Fitting a minibinder to a ribonucleotide reductase stimulatory protein

A tryptophan, with its broad double ring, sits in a helix on the surface of our target, a ribonucleotide reductase stimulatory protein from Bacillaceae. The site around it mixes greasy side chains with polar and positively charged ones. We start with an 85-residue helical minibinder and make each mutant from the working design, meaning the best one so far. All the structures and effects on binding described here are computed predictions, and none has been measured.

Target sequence: MKILFDSRTGNVKRFTEKLPFECEQITESSCVDEPYVLLTYTTGFGDLSPRTRQFLESNHRWLVAVAASGNRIWGDRFARSADLIATMYHVPILHKFELSGTATDVAHFIQEVHSIDNTNAKLSTKVGSA

Starting binder: SIEEKVFKILDNLLKQVDEVEKSGENAAKKIKAIAKAFAKLYFKYEKSMSPKLYAKFKKTGQRIEDYASEVHAQQEAEEKKNGNQ

Predicted structure:
């Protein structure tokens, strides 16, 4: 599974550095033509980053799932960027984590990514269509 | 006006962030209290903001979030030096 991320203050980047996956940071010119999971952050009042918003306008076709970092001091707005993306593009939220994440957050995210890959593998095992 | 009062409160929160960053004392606790005050103010006015007031909230929230993330990064770096994670 391809993993893309958006990070402004380094929290999401540090989360990705704990993962056993190769992760790529998005830019204004990023273009994706294969299935991917997006890891992003949340602005201080529960909104999408401008970069994530612009990226998804052109790249949502291949988006499979989302996860987001937030800060629990925002209460009900904690990691709300994931909720906004899930609503706009009809994808599942794999995980919400605080700041750069704990070991438990990392393990949970890895499990969710493997669950997606296992679902795709099951679909690929149909006789005569592989 | 109410909007002018809210602008003053937001400017005061920005000054508090600057003071916490300068002193460094209890930065994690203090930035958390500032963020809580900001969030409460935001929720109070969320549905009645002018574009100018919304822009001020966005700028203020960005500054608070940036410093809070810096404090967290410093704590995480200290944990790595001590062999944690």
């Amino acid at each position: 599974m391809k993993i893309l991320f958006d990070s402004r203050t380094g929290n999401v980047k540090r989360f990705t550095e704990k993962l056993p996956f190769e992760c790529e940071q998005i830019t204004e010119s990023s273009c994706v033509d294969e299935p991917y999971v997006l890891l992003t952050y949340t602005t201080g009042f529960g909104d999408l980053s401008p970069r994530t918003r612009q990226f998804l306008e052109s790249n949502h076709r291949w988006l499979v799932a989302v996860a987001a970092s937030g800060n629990r001091i925002w209460g009900d707005r904690f990691a709300r960027s994931a909720d906004l993306i899930a609503t706009m593009y009809h994808v599942p939220i794999l995980h919400k984590f605080e700041l750069s994440g704990t070991a438990t957050d990392v393990a949970h995210f890895i499990q969710e990514v493997h669950s997606i890959d296992n679902t795709n593998a099951k679909l690929s095992t149909k006789v005569g269509s592989a | 006006s109410i909007e002018e009062k809210v602008f003053k409160i937001l400017d005061n929160l920005l000054k508090q962030v600057d003071e916490v960053e300068k002193s460094g004392e209890n930065a994690a606790k203090k930035i958390k209290a500032i963020a809580k005050a900001f969030a409460k103010l935001y929720f109070k006015y969320e549905k009645s903001m002018s574009p100018k007031l919304y822009a001020k909230f966005k700028k203020t929230g960005q500054r608070i979030e940036d410093y809070a993330s810096e404090v967290h990064a410093q704590q995480e770096a200290e944990e790595k030096k001590n062999g944690n994670q």

The first mutant changes the binder's alanine 35 to valine and aspartate 66 to asparagine. Ala35, in helix 2, rests against the target's Ile73, while Asp66, in helix 3, forms a salt bridge with the target's Arg8. In this mutant, the binder's predicted hold on the target is weaker, and no reliable bound arrangement emerges. Losing the charge opposite Arg8 is a plausible cause, but the effects of the two changes cannot be separated.

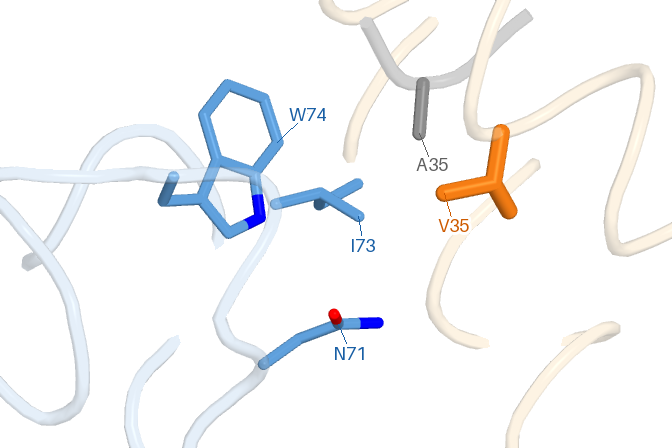
Alanine 35 to valine near the target's Asn71, Ile73 and Trp74, with the old side chain in gray, the new one in orange and target residues in blue. Throughout, dashed lines are the polar contacts of just the one model drawn; only those that persist from model to model count as bonds in the text.

Next comes glutamine 62 to glutamate, at a helix 3 position that only grazes the target's Arg8. Compared with the working design, it ranks about equally for predicted binding and is not kept. An acid near an arginine could form a salt bridge, but Glu62 makes no lasting contact with the target.

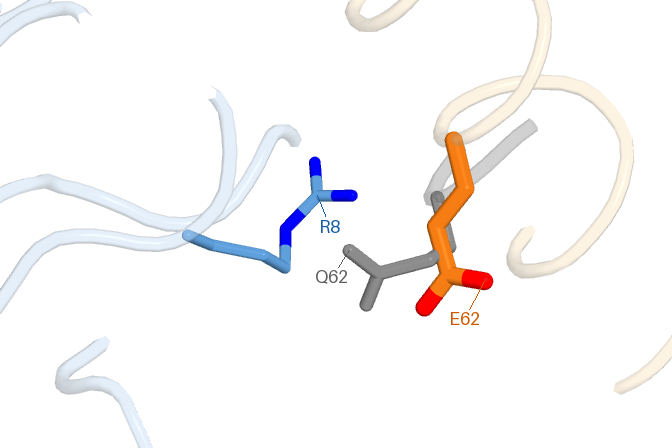
Glutamine 62 to glutamate beside the target's Arg8.

Another mutant pairs phenylalanine 38 to lysine with glutamate 46 to aspartate. Phe38, in helix 2, lies against the target's Trp74, and Glu46, in a loop, forms a salt bridge with the target's Arg77. This mutant is predicted to bind less tightly than the working design, and its placement on the target is uncertain. Lysine brings a charge to a greasy contact and aspartate shortens the acid's reach, so either could be responsible.

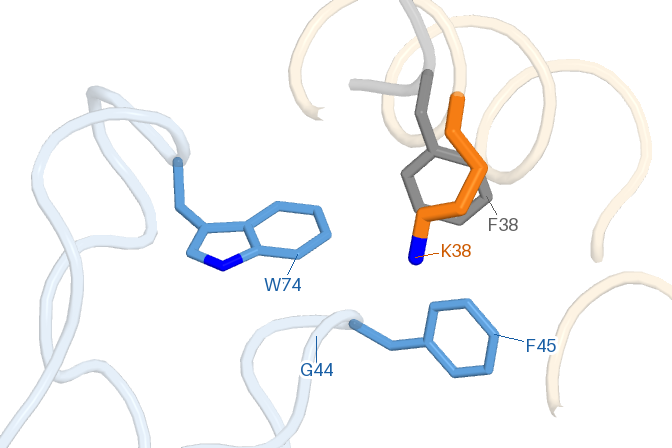
Phenylalanine 38 to lysine, with the target's Gly44, Phe45 and Trp74.

Changing phenylalanine 43 to glycine removes a helix 2 ring that leans on the target's Arg77. The binder's modelled hold is essentially unchanged, and Phe43 stays. Glycine has no steady contact of its own, but the binder's Ala35 and Ile64 now meet the target's Trp74, and its Tyr42 meets Arg77. Meanwhile, the binder's His72 loses its hydrogen bond to the target's Ser100, and its Glu76 loses salt bridges to the target's Arg14 and Lys18. The gains and losses may roughly cancel.

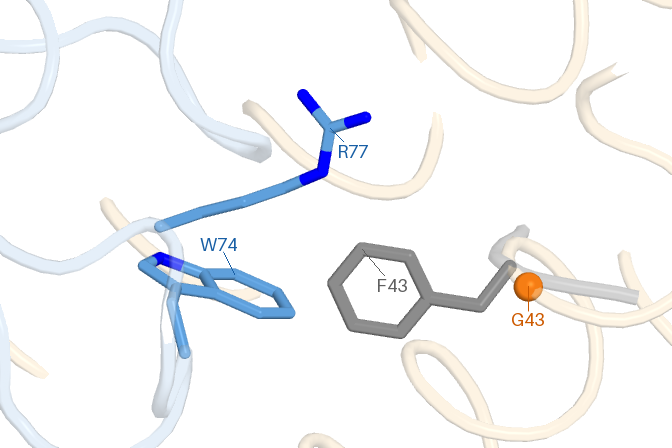
Phenylalanine 43 to glycine near the target's Trp74 and Arg77.

Phenylalanine 57 to tyrosine adds a hydroxyl to a helix 3 ring that just brushes the target's Phe45. Set against the working design, the mutant ranks about level for computed binding. Tyr57 settles against Phe45, and the binder's Tyr42 gains a hydrogen bond to the target's Arg77. These extra contacts bring no clear benefit, and the change is left behind.

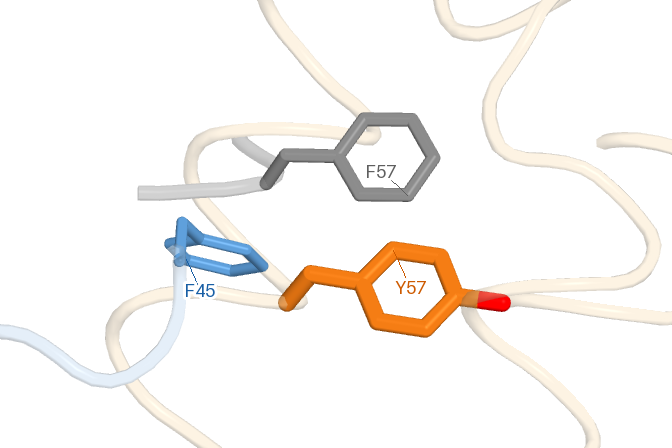
Phenylalanine 57 to tyrosine beside the target's Phe45.

Farther along helix 3, serine 69 to aspartate comes together with histidine 72 to tyrosine. Ser69 touches the target's Thr9 and hydrogen bonds to its Asn11, while His72 touches the target's Leu99 and hydrogen bonds to its Ser100. The mutant is expected to bind less tightly than the working design. With no dependable model of the complex, it is unclear whether the new charge, the larger ring or their combination is at fault.

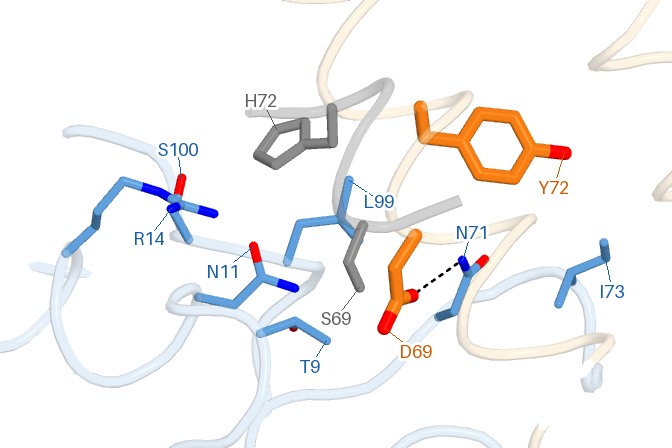
Serine 69 to aspartate and histidine 72 to tyrosine, among target residues including Thr9, Asn11, Leu99 and Ser100.

Back in helix 2, tyrosine 42 to aspartate replaces a ring that sits against the target's Phe45. The predicted hold on the target is weaker, and the binder finds no convincing bound position. A short, charged side chain is probably a poor partner for that nonpolar ring.

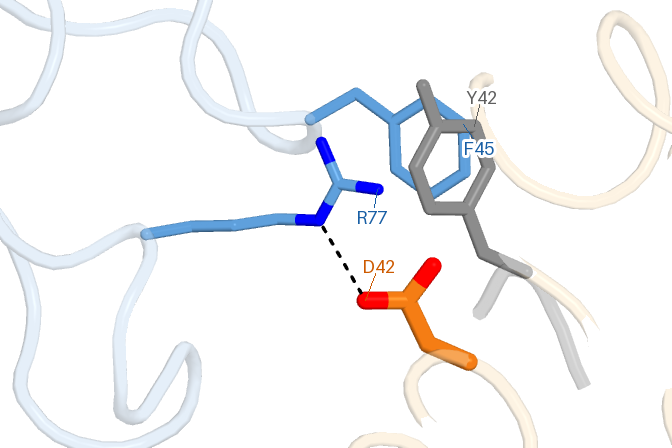
Tyrosine 42 to aspartate near the target's Phe45 and Arg77.

Alanine 35 to tryptophan puts a much larger side chain where the binder meets the target's Ile73. It ranks about equally with the working design for predicted binding, so alanine stays. Trp35 simply keeps the contact with Ile73. The position seems to tolerate bulk, which casts some suspicion on the loss of Asp66 in the first mutant, though valine's lower preference for helices could also have mattered.

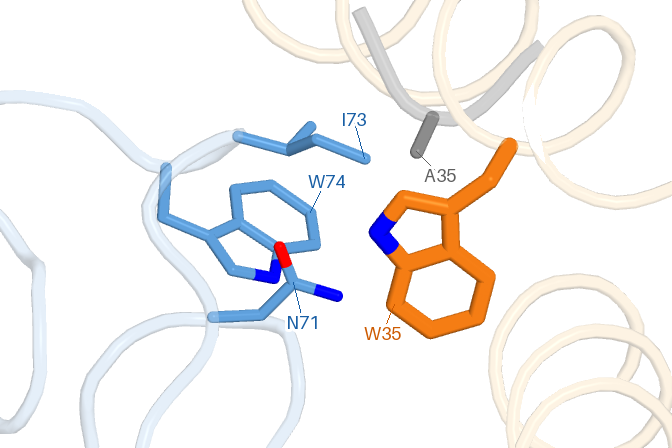
Alanine 35 to tryptophan, with the target's Asn71, Ile73 and Trp74.

Phenylalanine 57 to leucine revisits the helix 3 ring at the fringe of the target's Phe45. This mutant is computed to bind about as tightly as the working design, which is still the starting sequence. Leu57 hardly reaches Phe45, and the binder's Tyr54 loses its contact there. With phenylalanine, tyrosine and leucine performing alike, position 57 appears undemanding.

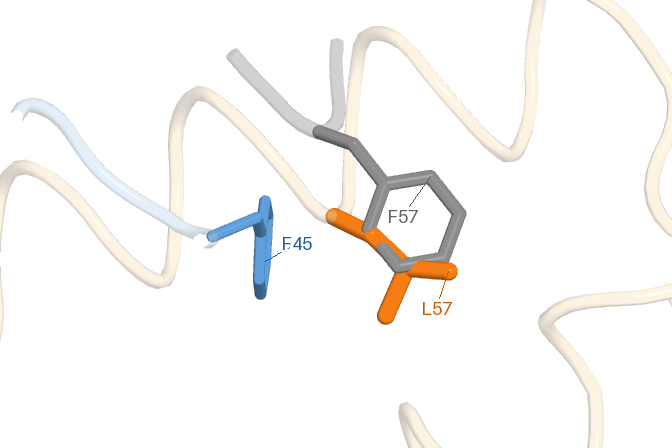
Phenylalanine 57 to leucine beside the target's Phe45.

The next mutant combines glycine 61 to glutamine with serine 69 to aspartate, both in helix 3. Gly61 has no stable contact with the target, while Ser69 meets the target's Thr9 and Asn11. The binder's predicted hold is stronger, and this becomes the working design.

Gln61 reaches the target's Gly44, Phe45 and Trp74, and Asp69 hydrogen bonds to both Thr9 and Asn11, although the binder's Ala35 lets go of the target's Ile73. Glutamine may fill a gap and steady the helix, while aspartate may be a better hydrogen bond acceptor. Neither can take sole credit. Asp69 also appeared in the weaker mutant with Tyr72, a reminder that a losing pair need not rule out both its members.

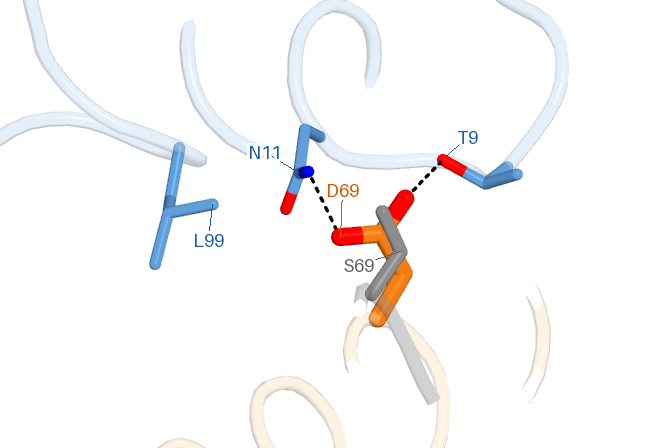
Serine 69 to aspartate near the target's Thr9, Asn11 and Leu99.

On this new background comes tyrosine 42 to arginine. Tyr42 now lies against the target's Phe45 and Trp74 and hydrogen bonds to its Arg77. Compared with the working design, the mutant ranks lower for predicted binding. Arg42 still reaches Phe45, but it gives up Trp74 and puts a positive charge near Arg77, so repulsion and poorer packing are likely causes. Other binder residues shift too: Met49 meets Phe45, Phe43 leaves Trp74, and Glu65 trades a salt bridge with the target's Arg8 for contact with Trp74.

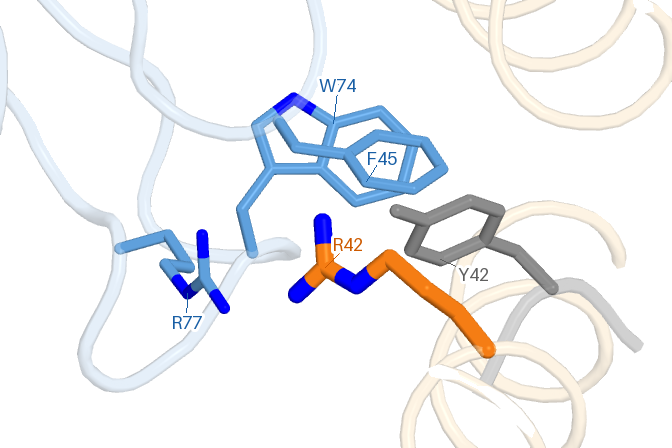
Tyrosine 42 to arginine, with the target's Phe45, Trp74 and Arg77.

Tyrosine 42 to phenylalanine removes only the hydroxyl from the same ring, which starts with the same contacts. The mutant is predicted to bind more tightly than the working design and takes its place. Phe42 stays against the target's Phe45 and Trp74 without the hydrogen bond to its Arg77. Together with the aspartate and arginine results, this suggests that the position favors a nonpolar ring. The hydroxyl's bond may not have repaid the cost of taking it out of water.

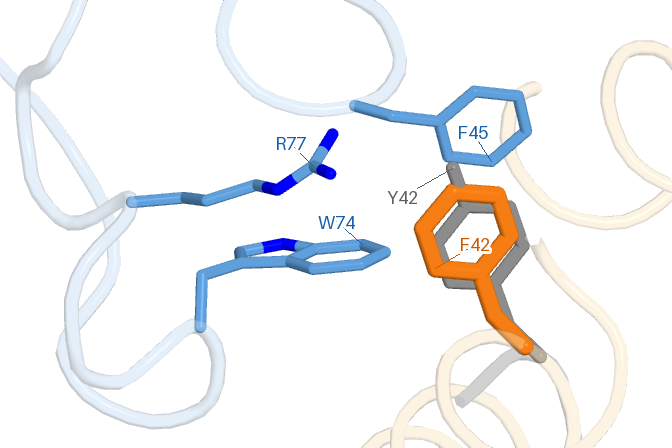
Tyrosine 42 to phenylalanine, with the target's Phe45, Trp74 and Arg77.

Alanine 68 to phenylalanine enlarges a helix 3 residue that has no consistent contact with the target. The binder's modelled hold is far stronger, and the change is carried forward. Phe68 lies across the target's Asn71, Ile73 and Leu99, probably covering a largely greasy patch that alanine is too short to reach. Nearby, the binder's Gln61 gains a hydrogen bond to the backbone of the target's Gly44, and its Glu65 now touches and hydrogen bonds to the target's Thr43, hinting that the helix sits more snugly.

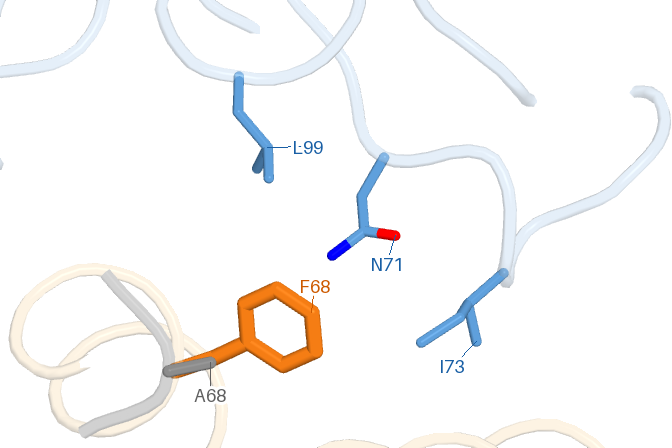
Alanine 68 to phenylalanine near the target's Asn71, Ile73 and Leu99.

Alanine 39 to valine then arrives with glutamate 65 to phenylalanine. Ala39, in helix 2, touches the target's Trp74. Glu65, in helix 3, has its contacts with the target's Thr43 and a salt bridge to the target's Arg8. Against the working design, the pair ranks higher for computed binding, and both changes are kept. Val39 reaches the target's Ile73 as well as Trp74, while Phe65 rests on the target's Asn71 and Trp74. Enclosing the tryptophan from both helices seems to outweigh the lost polar bonds, though each change's share is unknown.

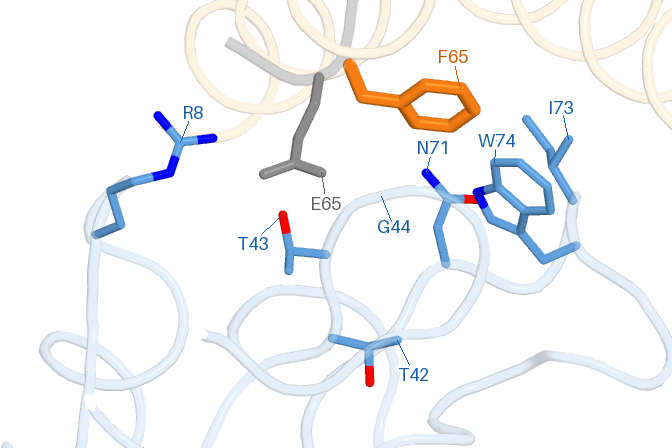
Glutamate 65 to phenylalanine, among target residues including Arg8, Thr43, Asn71 and Trp74.

Phenylalanine 68 to tyrosine adds a hydroxyl to the ring covering the target's Asn71, Ile73 and Leu99. The mutant is expected to bind about as tightly as the working design, so Phe68 stays. Tyr68 keeps Ile73 and Leu99 but loses Asn71, suggesting that a ring over the greasy side chains is what matters most.

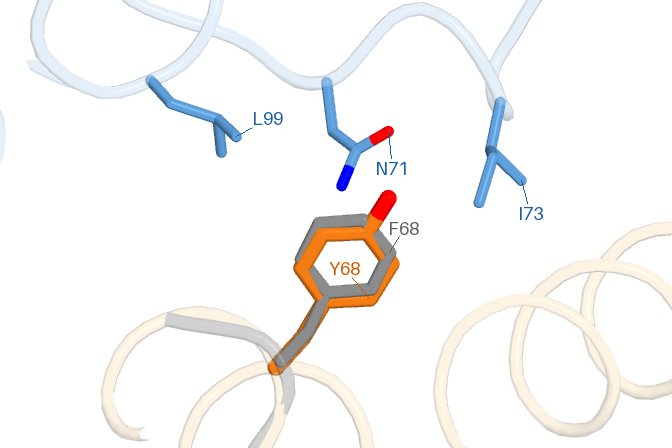
Phenylalanine 68 to tyrosine beside the target's Asn71, Ile73 and Leu99.

Another mutant changes phenylalanine 38 to valine and phenylalanine 68 to alanine. Phe38 by now touches the target's Phe45 and Trp74, while Phe68 spans the target's Asn71, Ile73 and Leu99. The predicted hold is weaker, and neither smaller residue stays in contact. The binder's Ala35 and Phe65 pick up Ile73, but its Phe42 loses Trp74 and its Gln61 loses the backbone hydrogen bond. The earlier result at position 68 makes that ring's removal a likely contributor, while the cost of Val38 alone is untested.

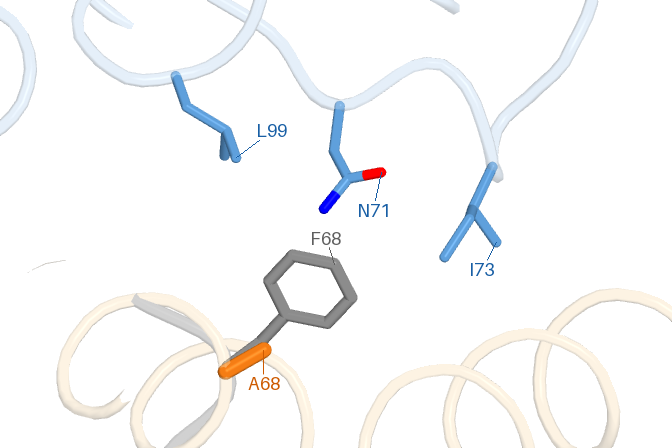
Phenylalanine 68 to alanine, with the target's Asn71, Ile73 and Leu99.

Glutamine 61 to leucine is paired with histidine 72 to aspartate. Gln61 nestles among the target's Gly44, Phe45 and Trp74 and bonds to the Gly44 backbone, while His72 touches the target's Leu99 and bonds to its Ser100. Compared with the working design, this mutant ranks far lower for predicted binding. Both replacements keep the packing contacts but lose the hydrogen bonds, and the binder's Phe68 slips off the target's Asn71. Neither leucine nor charged aspartate has a side chain that can donate a hydrogen bond, which may explain the drop, although the blame cannot be divided.

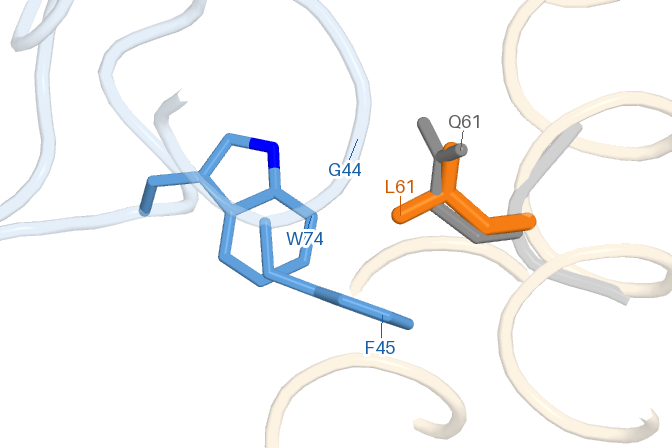
Glutamine 61 to leucine near the target's Gly44, Phe45 and Trp74.

The best design overall carries alanine 39 to valine, tyrosine 42 to phenylalanine, glycine 61 to glutamine, glutamate 65 to phenylalanine, alanine 68 to phenylalanine and serine 69 to aspartate. It ranks far above the start for predicted binding, and its interface is modelled with confidence.

Final binder: SIEEKVFKILDNLLKQVDEVEKSGENAAKKIKAIAKAFVKLFFKYEKSMSPKLYAKFKKTQQRIFDYFDEVHAQQEAEEKKNGNQ

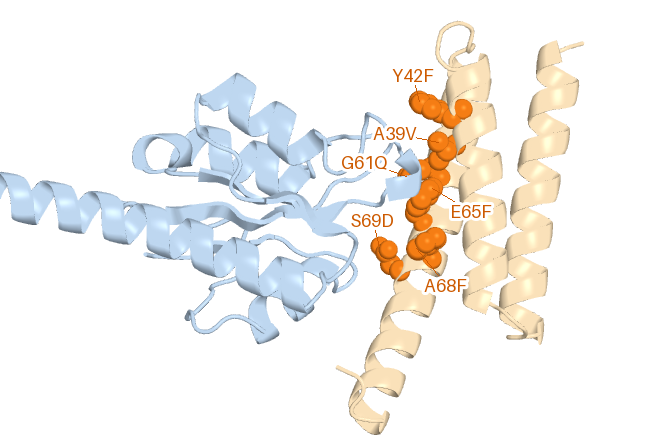
The whole final complex, with the target in pale blue, the binder in pale orange and the side chains that differ from the start as orange spheres.

The predictions favor a binder that surrounds the target's Phe45, Ile73 and Trp74 with nonpolar side chains, here Phe38, Val39, Phe42 and Phe65. The clearest single gain comes from an aromatic ring at binder position 68, over the target's Ile73 and Leu99, where phenylalanine and tyrosine do about equally well. Binder positions 35, 43 and 57 each accept a substitution with little effect, as does position 62.

Around that core, the favored design has well-matched polar partners: Gln61 for the target's Gly44 backbone, Asp69 for its Thr9 and Asn11, and His72 for its Ser100. The binder's Glu46 and Asp66 meet the target's Arg77 and Arg8, respectively. Evidence for all of these comes from paired changes, so their individual value is less certain. The binder's Glu76 pairs with the target's Arg14 and Lys18, though one mutant loses those bridges at no net cost. The predictions argue against putting a charge at position 42, shrinking the rings at 38 and 68 together, or giving up the hydrogen bonding side chains at 61 and 72 together.